# Binding the reverse transcriptase domain of transposon opus

How can a small protein cover exposed leucines and aromatic rings while accommodating the charges and backbone groups beside them? A site on the reverse transcriptase domain of the Pol polyprotein from the Drosophila melanogaster transposon opus poses this problem to a 63-residue minibinder.

Target: LQDGIIRPSNSPYNSPIWIVPKKPKPNGEKQYRMVVDFKRLNTVTIPDTYPIPDINATLASLGNAKYFTTLDLTSGFHQIHMKESDIPKTAFSTLNGKYEFLRLPFGLKNAPAIFQRMIDDILREHIGKVCYVYIDDIIVFSEDYDTHWKNLRLVLASLSKANLQVNLEKSHFLDTQVEFLGYIV

Starting binder: ERRYFDSENDEEIFKIVKDAVRSAPDLKEALALIRAILRAHDIVEIPAEDLYDFIEEFRRSNR

The predicted pose of the binder on its target:
């Protein structure tokens, strides 16, 4: 039970849980994570129509850029606050009680659209100028090396304010050619 | 498998990365050092705040 992620619930909704192991922390502490199966909730969820960018138009816009950094933000879903009206819908039961999510859980049908909306808000002043956003994938672009680190700093500063995490293994820095959303740029 | 960076629990690693980026000759090398050091400790994911801080440490050293 982490502060700000879940709370006790009286909701009529219920989803089953699974317990899966996580990689231990560097101090040797074992970790487990609970995964909620939202299959039933997703069948009754009204789809979010928030626009997700056209990949081809995005790639065409990068034509003049020479340096690219791709940032992967997959773990950032838990940083997104759930709408108050939606929180009870995420209710799940454990042996220790019933809880509901205060933050966006993995597995919700509308999670990609919700994440896109939040990231767009966080990066609003930078999108189209120094980066483009497709859900949890961000591409930072520039025409020269010196501009690139400035652009990267701007994007990271905005992401830092939102407490988002960057996956270094999936991210690529200062490349002249990158794979973005399955396309080579 | 994946391991997550936590600056509160990985303070020693955080200092090692900051020291290394101070010696980097350019941003590309600084980023390569950040990734390599963290990867050596099986860390693949870090908060954007910590990445920003590492880049700022590089900037202070290479004005």
């Amino acid at each position: 039970l982490q502060d700000g992620i879940i709370r006790p619930s009286n909701s009529p909704y219920n989803s089953p849980i699974w317990i899966v192991p996580k990689k231990p922390k560097p101090n040797g502490e074992k970790q487990y994570r609970m995964v909620v199966d939202f299959k039933r909730l997703n069948t009754v969820t009204i789809p979010d129509t928030y626009p997700i960018p056209d990949i081809n138009a995005t790639l065409a816009s990068l034509g003049n850029a020479k340096y690219f950094t791709t940032l992967d933000l997959t773990s950032g879903f838990h940083q997104i606050h759930m709408k108050e009206s939606d929180i009870p819908k995420t209710a799940f039961s454990t042996l220790n009680g019933k809880y509901e999510f205060l933050r966006l859980p993995f597995g919700l049908k509308n999670a990609p659209a919700i994440f896109q909306r939040m990231i767009d808000d966080i990066l609003r002043e930078h999108i189209g100028k120094v980066c483009y956003v497709y859900i949890d994938d961000i591409i930072v672009f520039s025409e020269d090396y010196d501009t690139h680190w400035k652009n990267l700093r701007l994007v990271l500063a905005s992401l830092s304010k939102a407490n988002l995490q960057v996956n270094l293994e999936k991210s690529h820095f200062l490349d002249t050619q990158v794979e973005f959303l399955g396309y080579i740029v | 498998e994946r391991r997550y960076f936590d600056s509160e629990n990985d303070e020693e690693i955080f200092k090692i990365v900051k020291d290394a980026v101070r010696s980097a000759p350019d941003l590309k090398e600084a980023l390569a050092l950040i990734r390599a050091i963290l990867r050596a400790h099986d860390i693949v994911e870090i908060p954007a705040e910590d990445l920003y801080d590492f880049i700022e440490e590089f900037r202070r050293s290479n004005r």

All structures and binding effects here are computed predictions, not experimental findings. Each mutant is made from, and compared with, the incumbent, the best design so far. Edited residues belong to the binder, and their contact partners to the target.

## Helix 3 and the amino-terminal region

Binder Glu49 grazes target Ser160. What would you expect from E49Y?

Prediction: Roughly unchanged binding. Tyrosine also only brushes Ser160, so its ring probably buries little surface.

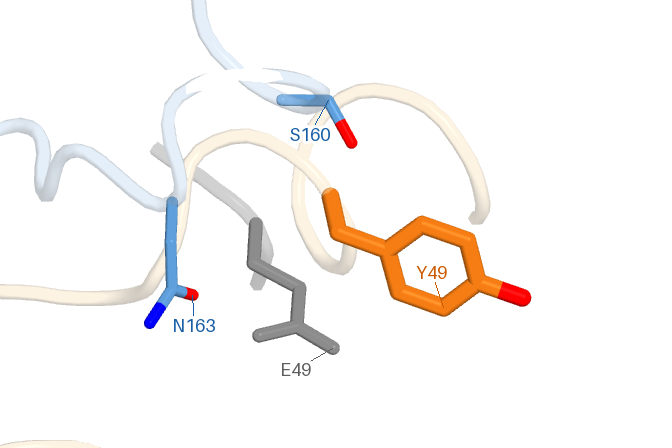
E49Y near target Ser160 and Asn163, with the old side chain gray, the new one orange and target residues blue. Throughout, dashed lines are the polar contacts of just the one model drawn; some don't hold up in repeat predictions, and the text doesn't count them.

In helix 3, Ala48 meets target Leu159 and Ser160, Tyr52 covers Arg153, Leu156 and Ala157, and Glu56 pairs with Arg153. Is A48N+Y52W+E56K a stronger or weaker binder?

Prediction: A far weaker one, with no reliable bound arrangement. Lysine may repel Arg153, but the edits cannot be separated.

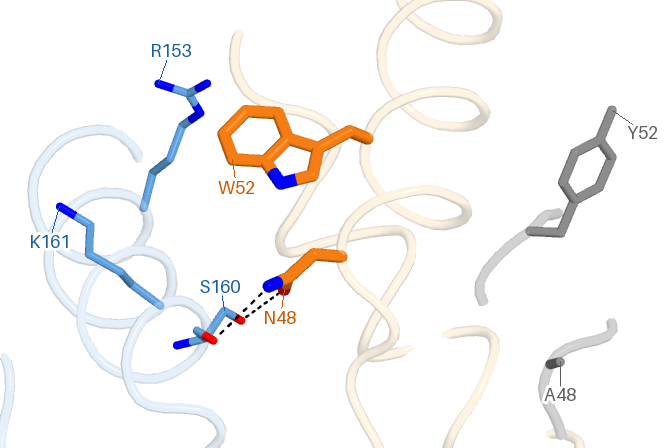
A48N and Y52W with target Arg153, Ser160 and Lys161.

Binder Glu1 lacks a lasting partner, while Leu38 and Glu49 skim target Leu168 and Ser160, respectively. Would E1S+L38M+E49K be an upgrade?

Prediction: Yes, and it becomes the incumbent. Met38 settles against Leu168, while the other two gain no contacts. Methionine's flexible reach may help, as may the loss of negative charge.

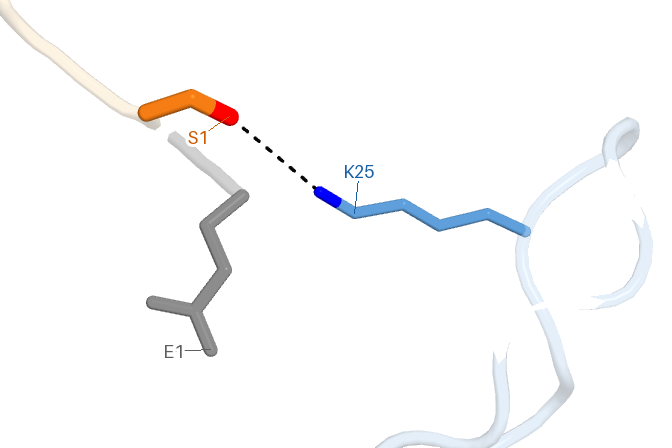
E1S with target Lys25.

Binder Arg2 has no steady partner, Pro47 brushes target Leu164 and Gln165, and Ile55 rests on Leu152. Does R2Q+P47W+I55D gain affinity?

Prediction: No, affinity falls sharply, and the binder cannot be placed with confidence. A carboxylate beside nonpolar Leu152 is one plausible cause.

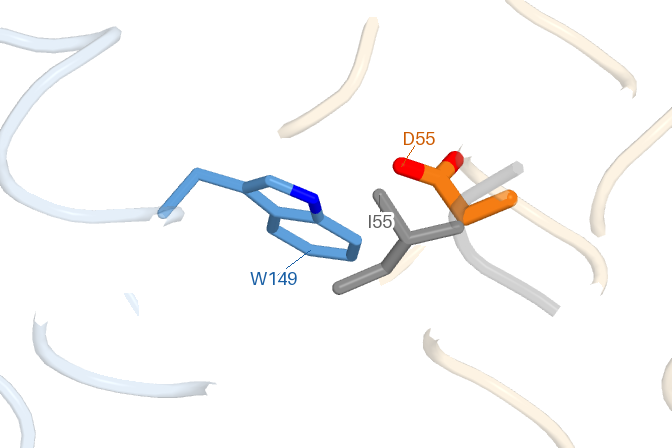
I55D with target Trp149.

Ile16, in binder helix 1, makes no lasting target contact. What would you expect from I16T?

Prediction: About the same binding, probably because threonine also stays outside the interface.

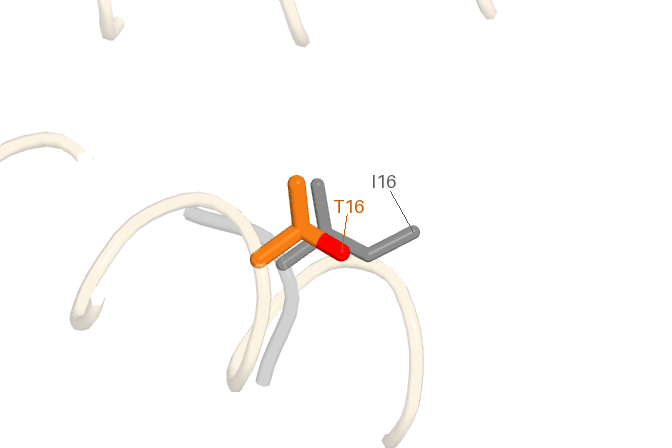
I16T, with no target residue near enough to draw.

## Helix 2 and the strand

Binder Leu31 touches target Phe173, Glu45 hydrogen-bonds to Ser75, and Arg2 is unengaged. Is R2D+L31Y+E45D stronger or weaker than the incumbent?

Prediction: Neither. Tyr31 hydrogen-bonds to the backbone of Leu168 and Ser171, and Asp45 to Ser75 and Asn167. Binder Arg35 loses its bond to Ser171 and Leu27 loses packing, perhaps cancelling the gains.

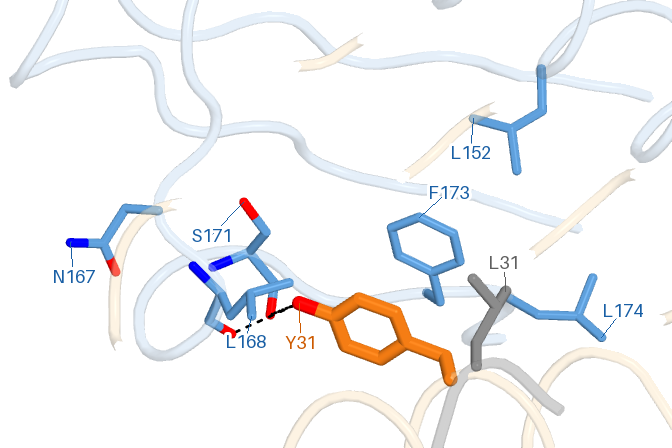
L31Y with target Leu168, Ser171 and Phe173.

Binder Leu27 lies against target Trp149 and Leu174, and Lys49 grazes Ser160. Suppose L27Y+K49S is swapped in: is that an upgrade?

Prediction: No, more of a wash. Tyr27 adds packing against Tyr145 and Leu152, while Ser49 remains peripheral. The contacts do not explain the absence of a gain.

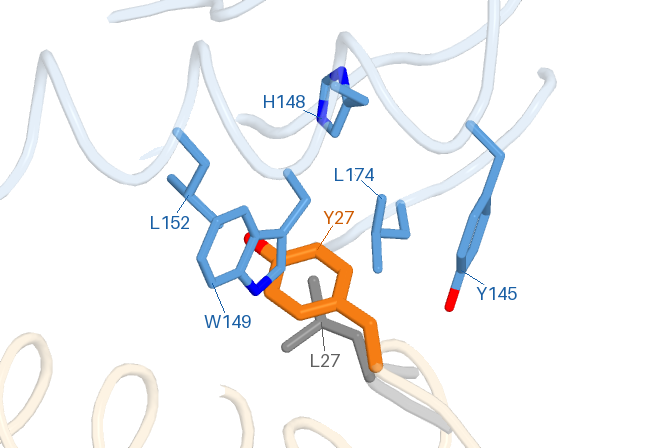
L27Y with target Tyr145, Trp149, Leu152 and Leu174.

On the binder's strand, Glu45 bonds to target Ser75 and Pro47 skims Leu164 and Gln165; just beyond, Ala48 meets Leu159 and Ser160. Does E45Q+P47M+A48Y raise affinity?

Prediction: No, affinity is about unchanged. Gln45 and Met47 engage Gln165, and Tyr48 reaches Leu71, Asp72 and Leu73 while keeping the backbone hydrogen bond to Leu164. A large residue can apparently fit here.

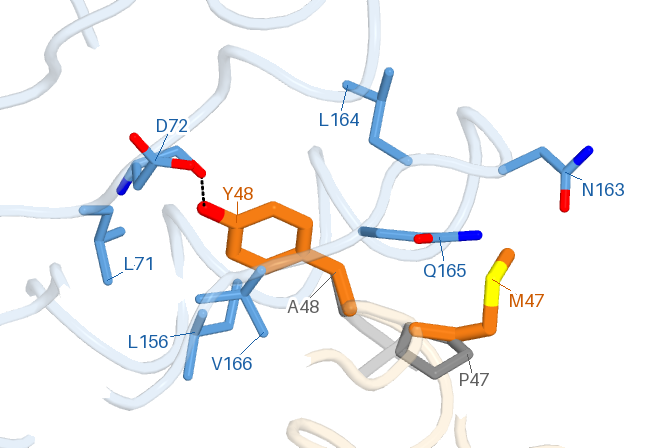
A48Y and P47M with target Leu71, Asp72, Leu164 and Gln165.

Binder Arg35 hydrogen-bonds to the backbone of target Leu168 and Ser171, and Ile55 touches Leu152. What would you expect from R35I+I55V?

Prediction: Little change in binding. Ile35 leans on Phe173 and Val55 on Arg153, so new packing may offset the lost bonds.

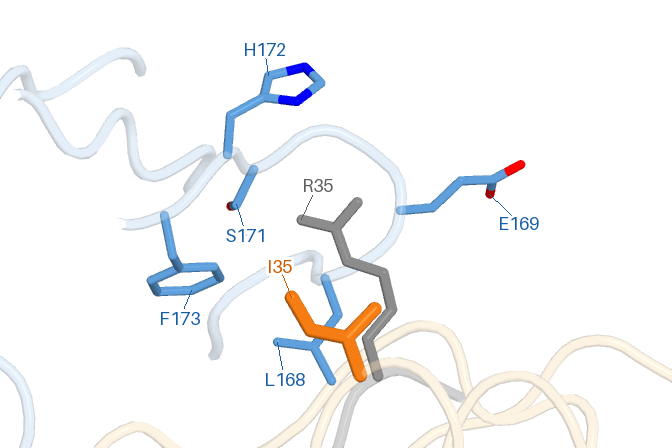
R35I with target Leu168, Ser171 and Phe173.

## Around target Arg153 and Glu169

Binder Tyr52 covers target Arg153, Leu156 and Ala157, while Arg2 and Ile16 lack steady partners. Is R2P+I16T+Y52L a stronger binder or a weaker one?

Prediction: A slightly stronger one, and the new incumbent. Leu52 keeps the same partners, suggesting that a ring is unnecessary, and Pro2 and Thr16 gain none. The contacts leave the improvement unexplained.

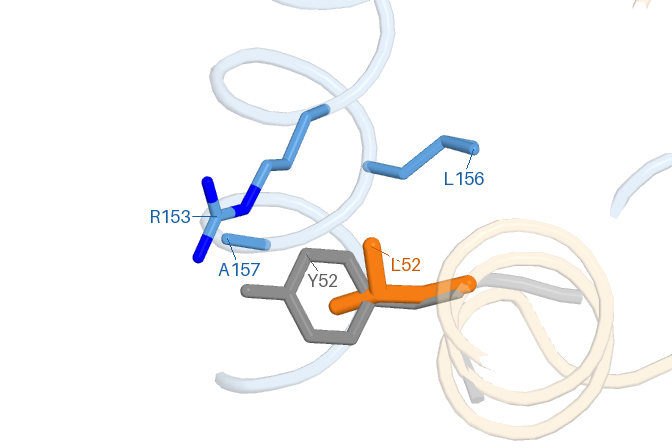
Y52L with target Arg153, Leu156 and Ala157.

Binder Glu45 hydrogen-bonds to target Ser75, and Glu56 forms a salt bridge with Arg153. Would E45N+E56L be an upgrade?

Prediction: Yes, a slight one, and both edits are kept. The new side chains touch the target only lightly, but binder Tyr4 and Pro47 now meet Gln165. The glutamates' interactions may not have repaid the cost of shedding water.

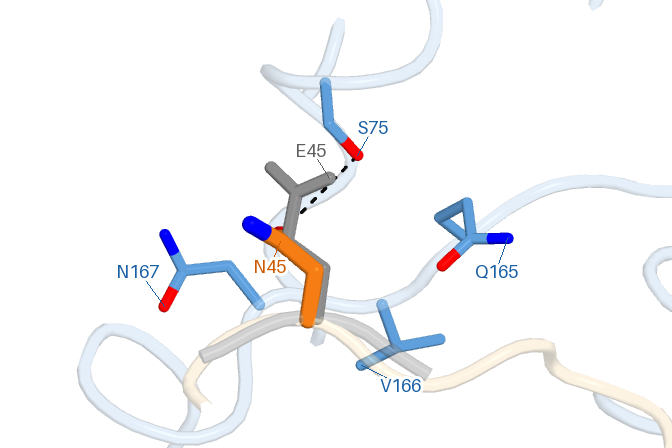
E45N with target Ser75, Gln165, Val166 and Asn167.

Binder Arg39 forms a salt bridge with target Glu169, and Arg59 lies on Trp149. Is R39Q+R59K a gain-of-affinity change?

Prediction: No, affinity stays about level. Lys59 still meets Trp149 while Gln39 disengages, suggesting that the bridge is dispensable.

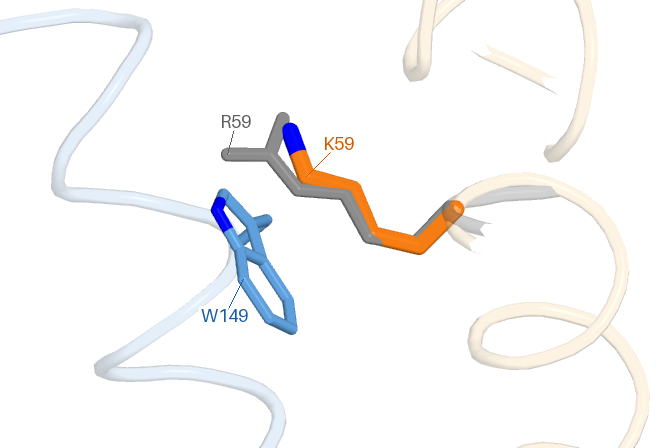
R59K with target Trp149.

Along helix 2, Leu31 touches target Phe173, Arg35 bonds to Ser171, and Arg39 pairs with Glu169. What would you expect from L31F+R35Y+R39G?

Prediction: Similar binding. Phe31 contacts Leu152, Phe173 and Leu174, Tyr35 meets Leu168, and Gly39 has no partner. Added packing may balance the lost polar interactions.

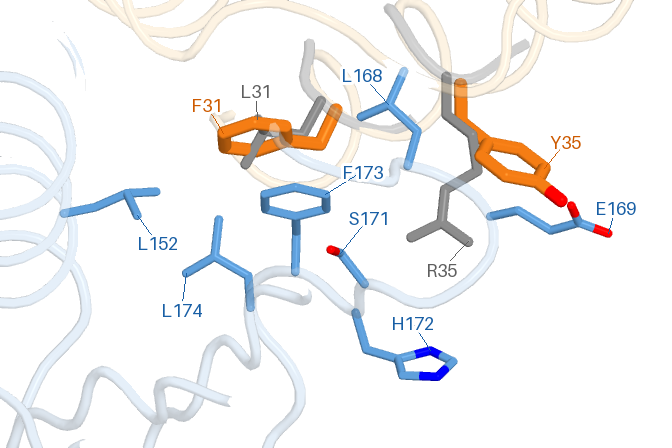
L31F and R35Y with target Leu152, Leu168, Phe173 and Leu174.

## The binder's loops and helical face

Binder Tyr4, in a loop, rests against target Ser75 and Gln165. Is Y4T stronger or weaker than the incumbent?

Prediction: Neither; it binds about equivalently. Thr4 hydrogen-bonds to Gln165, possibly compensating for the missing ring.

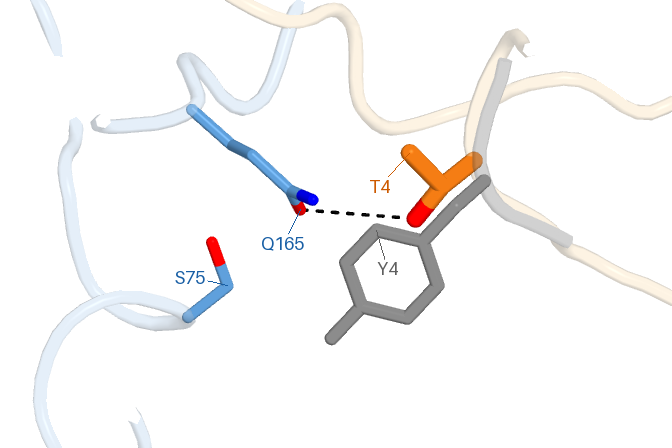
Y4T with target Ser75 and Gln165.

Asp26, just before binder helix 2, touches target Tyr145. Would swapping in D26T be an upgrade?

Prediction: No, a wash. Threonine also touches Tyr145, so the charge seems unimportant.

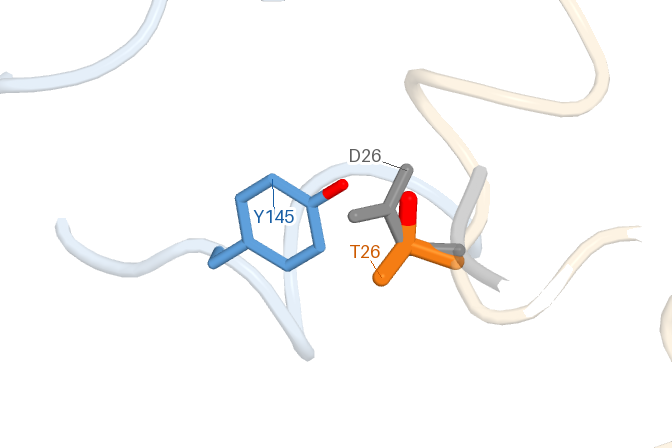
D26T with target Tyr145.

Leu27, in helix 2, contacts target Tyr145, Trp149 and Leu174, and its backbone hydrogen-bonds to Tyr145. Is L27W a gain-of-affinity substitution?

Prediction: Yes, affinity improves, and this mutant becomes the incumbent. Trp27 leaves Tyr145 and spans Trp149, Phe173 and Leu174, while binder Ile34 and Arg35 gain packing against Leu168. The broad indole probably fills this hydrophobic patch better than leucine or tyrosine.

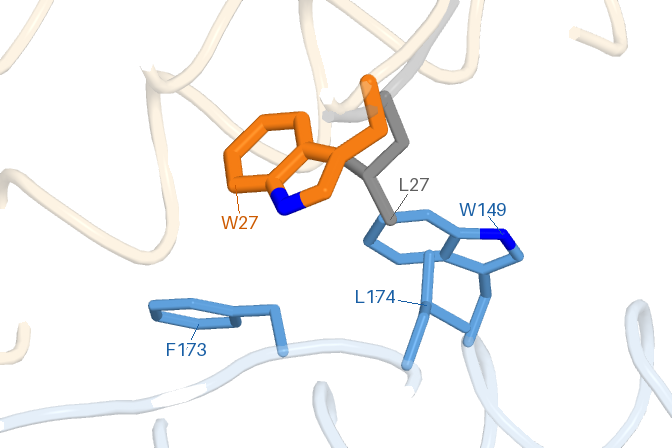
L27W with target Trp149, Phe173 and Leu174.

Binder Trp27 occupies that patch, Arg39 pairs with target Glu169, and Ile55 meets Trp149 and Leu152. What would you expect from W27L+R39A+I55V?

Prediction: Weaker binding. Leu27 misses Phe173, Ala39 loses the bridge, and Val55 only skims Leu152 and Leu156. Removing tryptophan is the likeliest cause, since earlier mutants tolerate Val55 or the loss of Arg39.

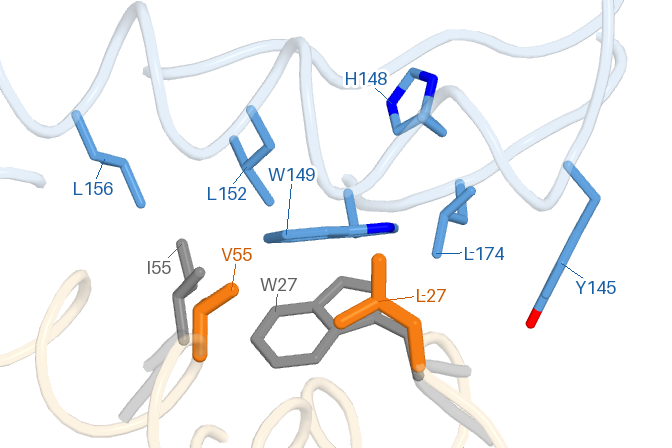
W27L and I55V with target Trp149, Leu152, Leu156 and Leu174.

Ile34, in helix 2, sits against target Leu168. Is I34V a stronger binder or a weaker one?

Prediction: Neither. Valine still reaches Leu168, and binder Met38 joins it, perhaps making up for the lost carbon.

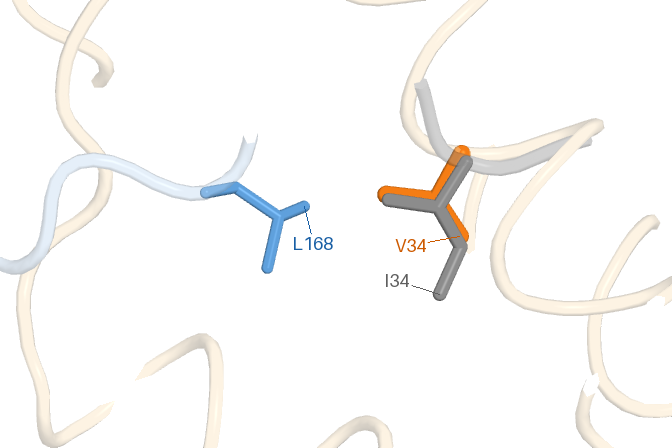
I34V with target Leu168.

Binder Tyr4 touches target Gln165, Ala48 meets Leu159 and Ser160, and Leu51 in helix 3 nestles among Leu156, Val166 and Phe173. Would Y4T+A48Q+L51W be an upgrade?

Prediction: No, a large downgrade, leaving no trustworthy bound structure. Y4T alone is about neutral earlier, so crowding by Trp51 or burial of polar Gln48 is more suspect.

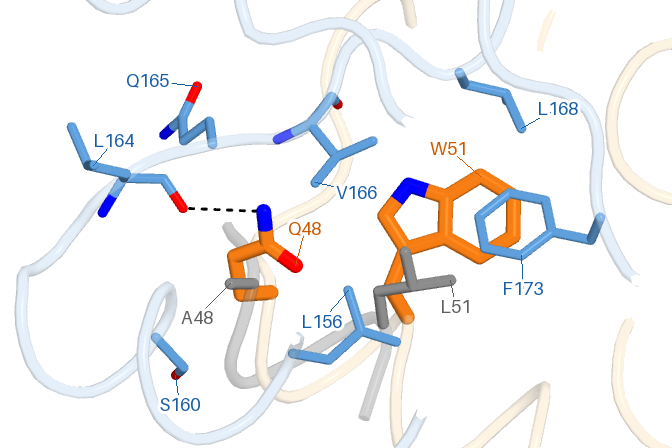
A48Q and L51W with target Leu156, Ser160, Val166 and Phe173.

## The whole interface

The best design is the L27W mutant, which carries E1S+R2P+I16T+L27W+L38M+E45N+E49K+Y52L+E56L in all. It is predicted to bind far better than the start, with moderate confidence in the modelled interface.

Final binder: SPRYFDSENDEEIFKTVKDAVRSAPDWKEALALIRAIMRAHDIVNIPAKDLLDFILEFRRSNR

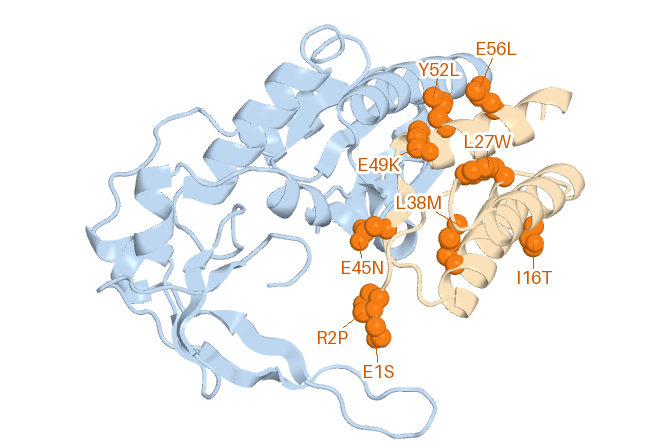
The final complex, with the target pale blue, the binder pale orange and side chains that differ from the start as orange spheres.

The predictions favor a hydrophobic face over target Trp149, Leu152, Leu156, Leu168, Phe173 and Leu174. Tryptophan at binder position 27 is the only gain traced to a single edit. Aliphatic side chains suffice at 31, 34, 51, 52 and 55, while the backbones of binder Ile46 and Ala48 hydrogen-bond to target Val166 and Leu164. A neutral polar residue serves at 45, and the salt bridges from 39 and 56 appear optional.

The predictions caution against aspartate at 55, lysine at 56, amide side chains at 48, and tryptophan at 47, 51 or 52, although each appears only alongside other edits. They favor well-fitted nonpolar packing over simply adding contacts.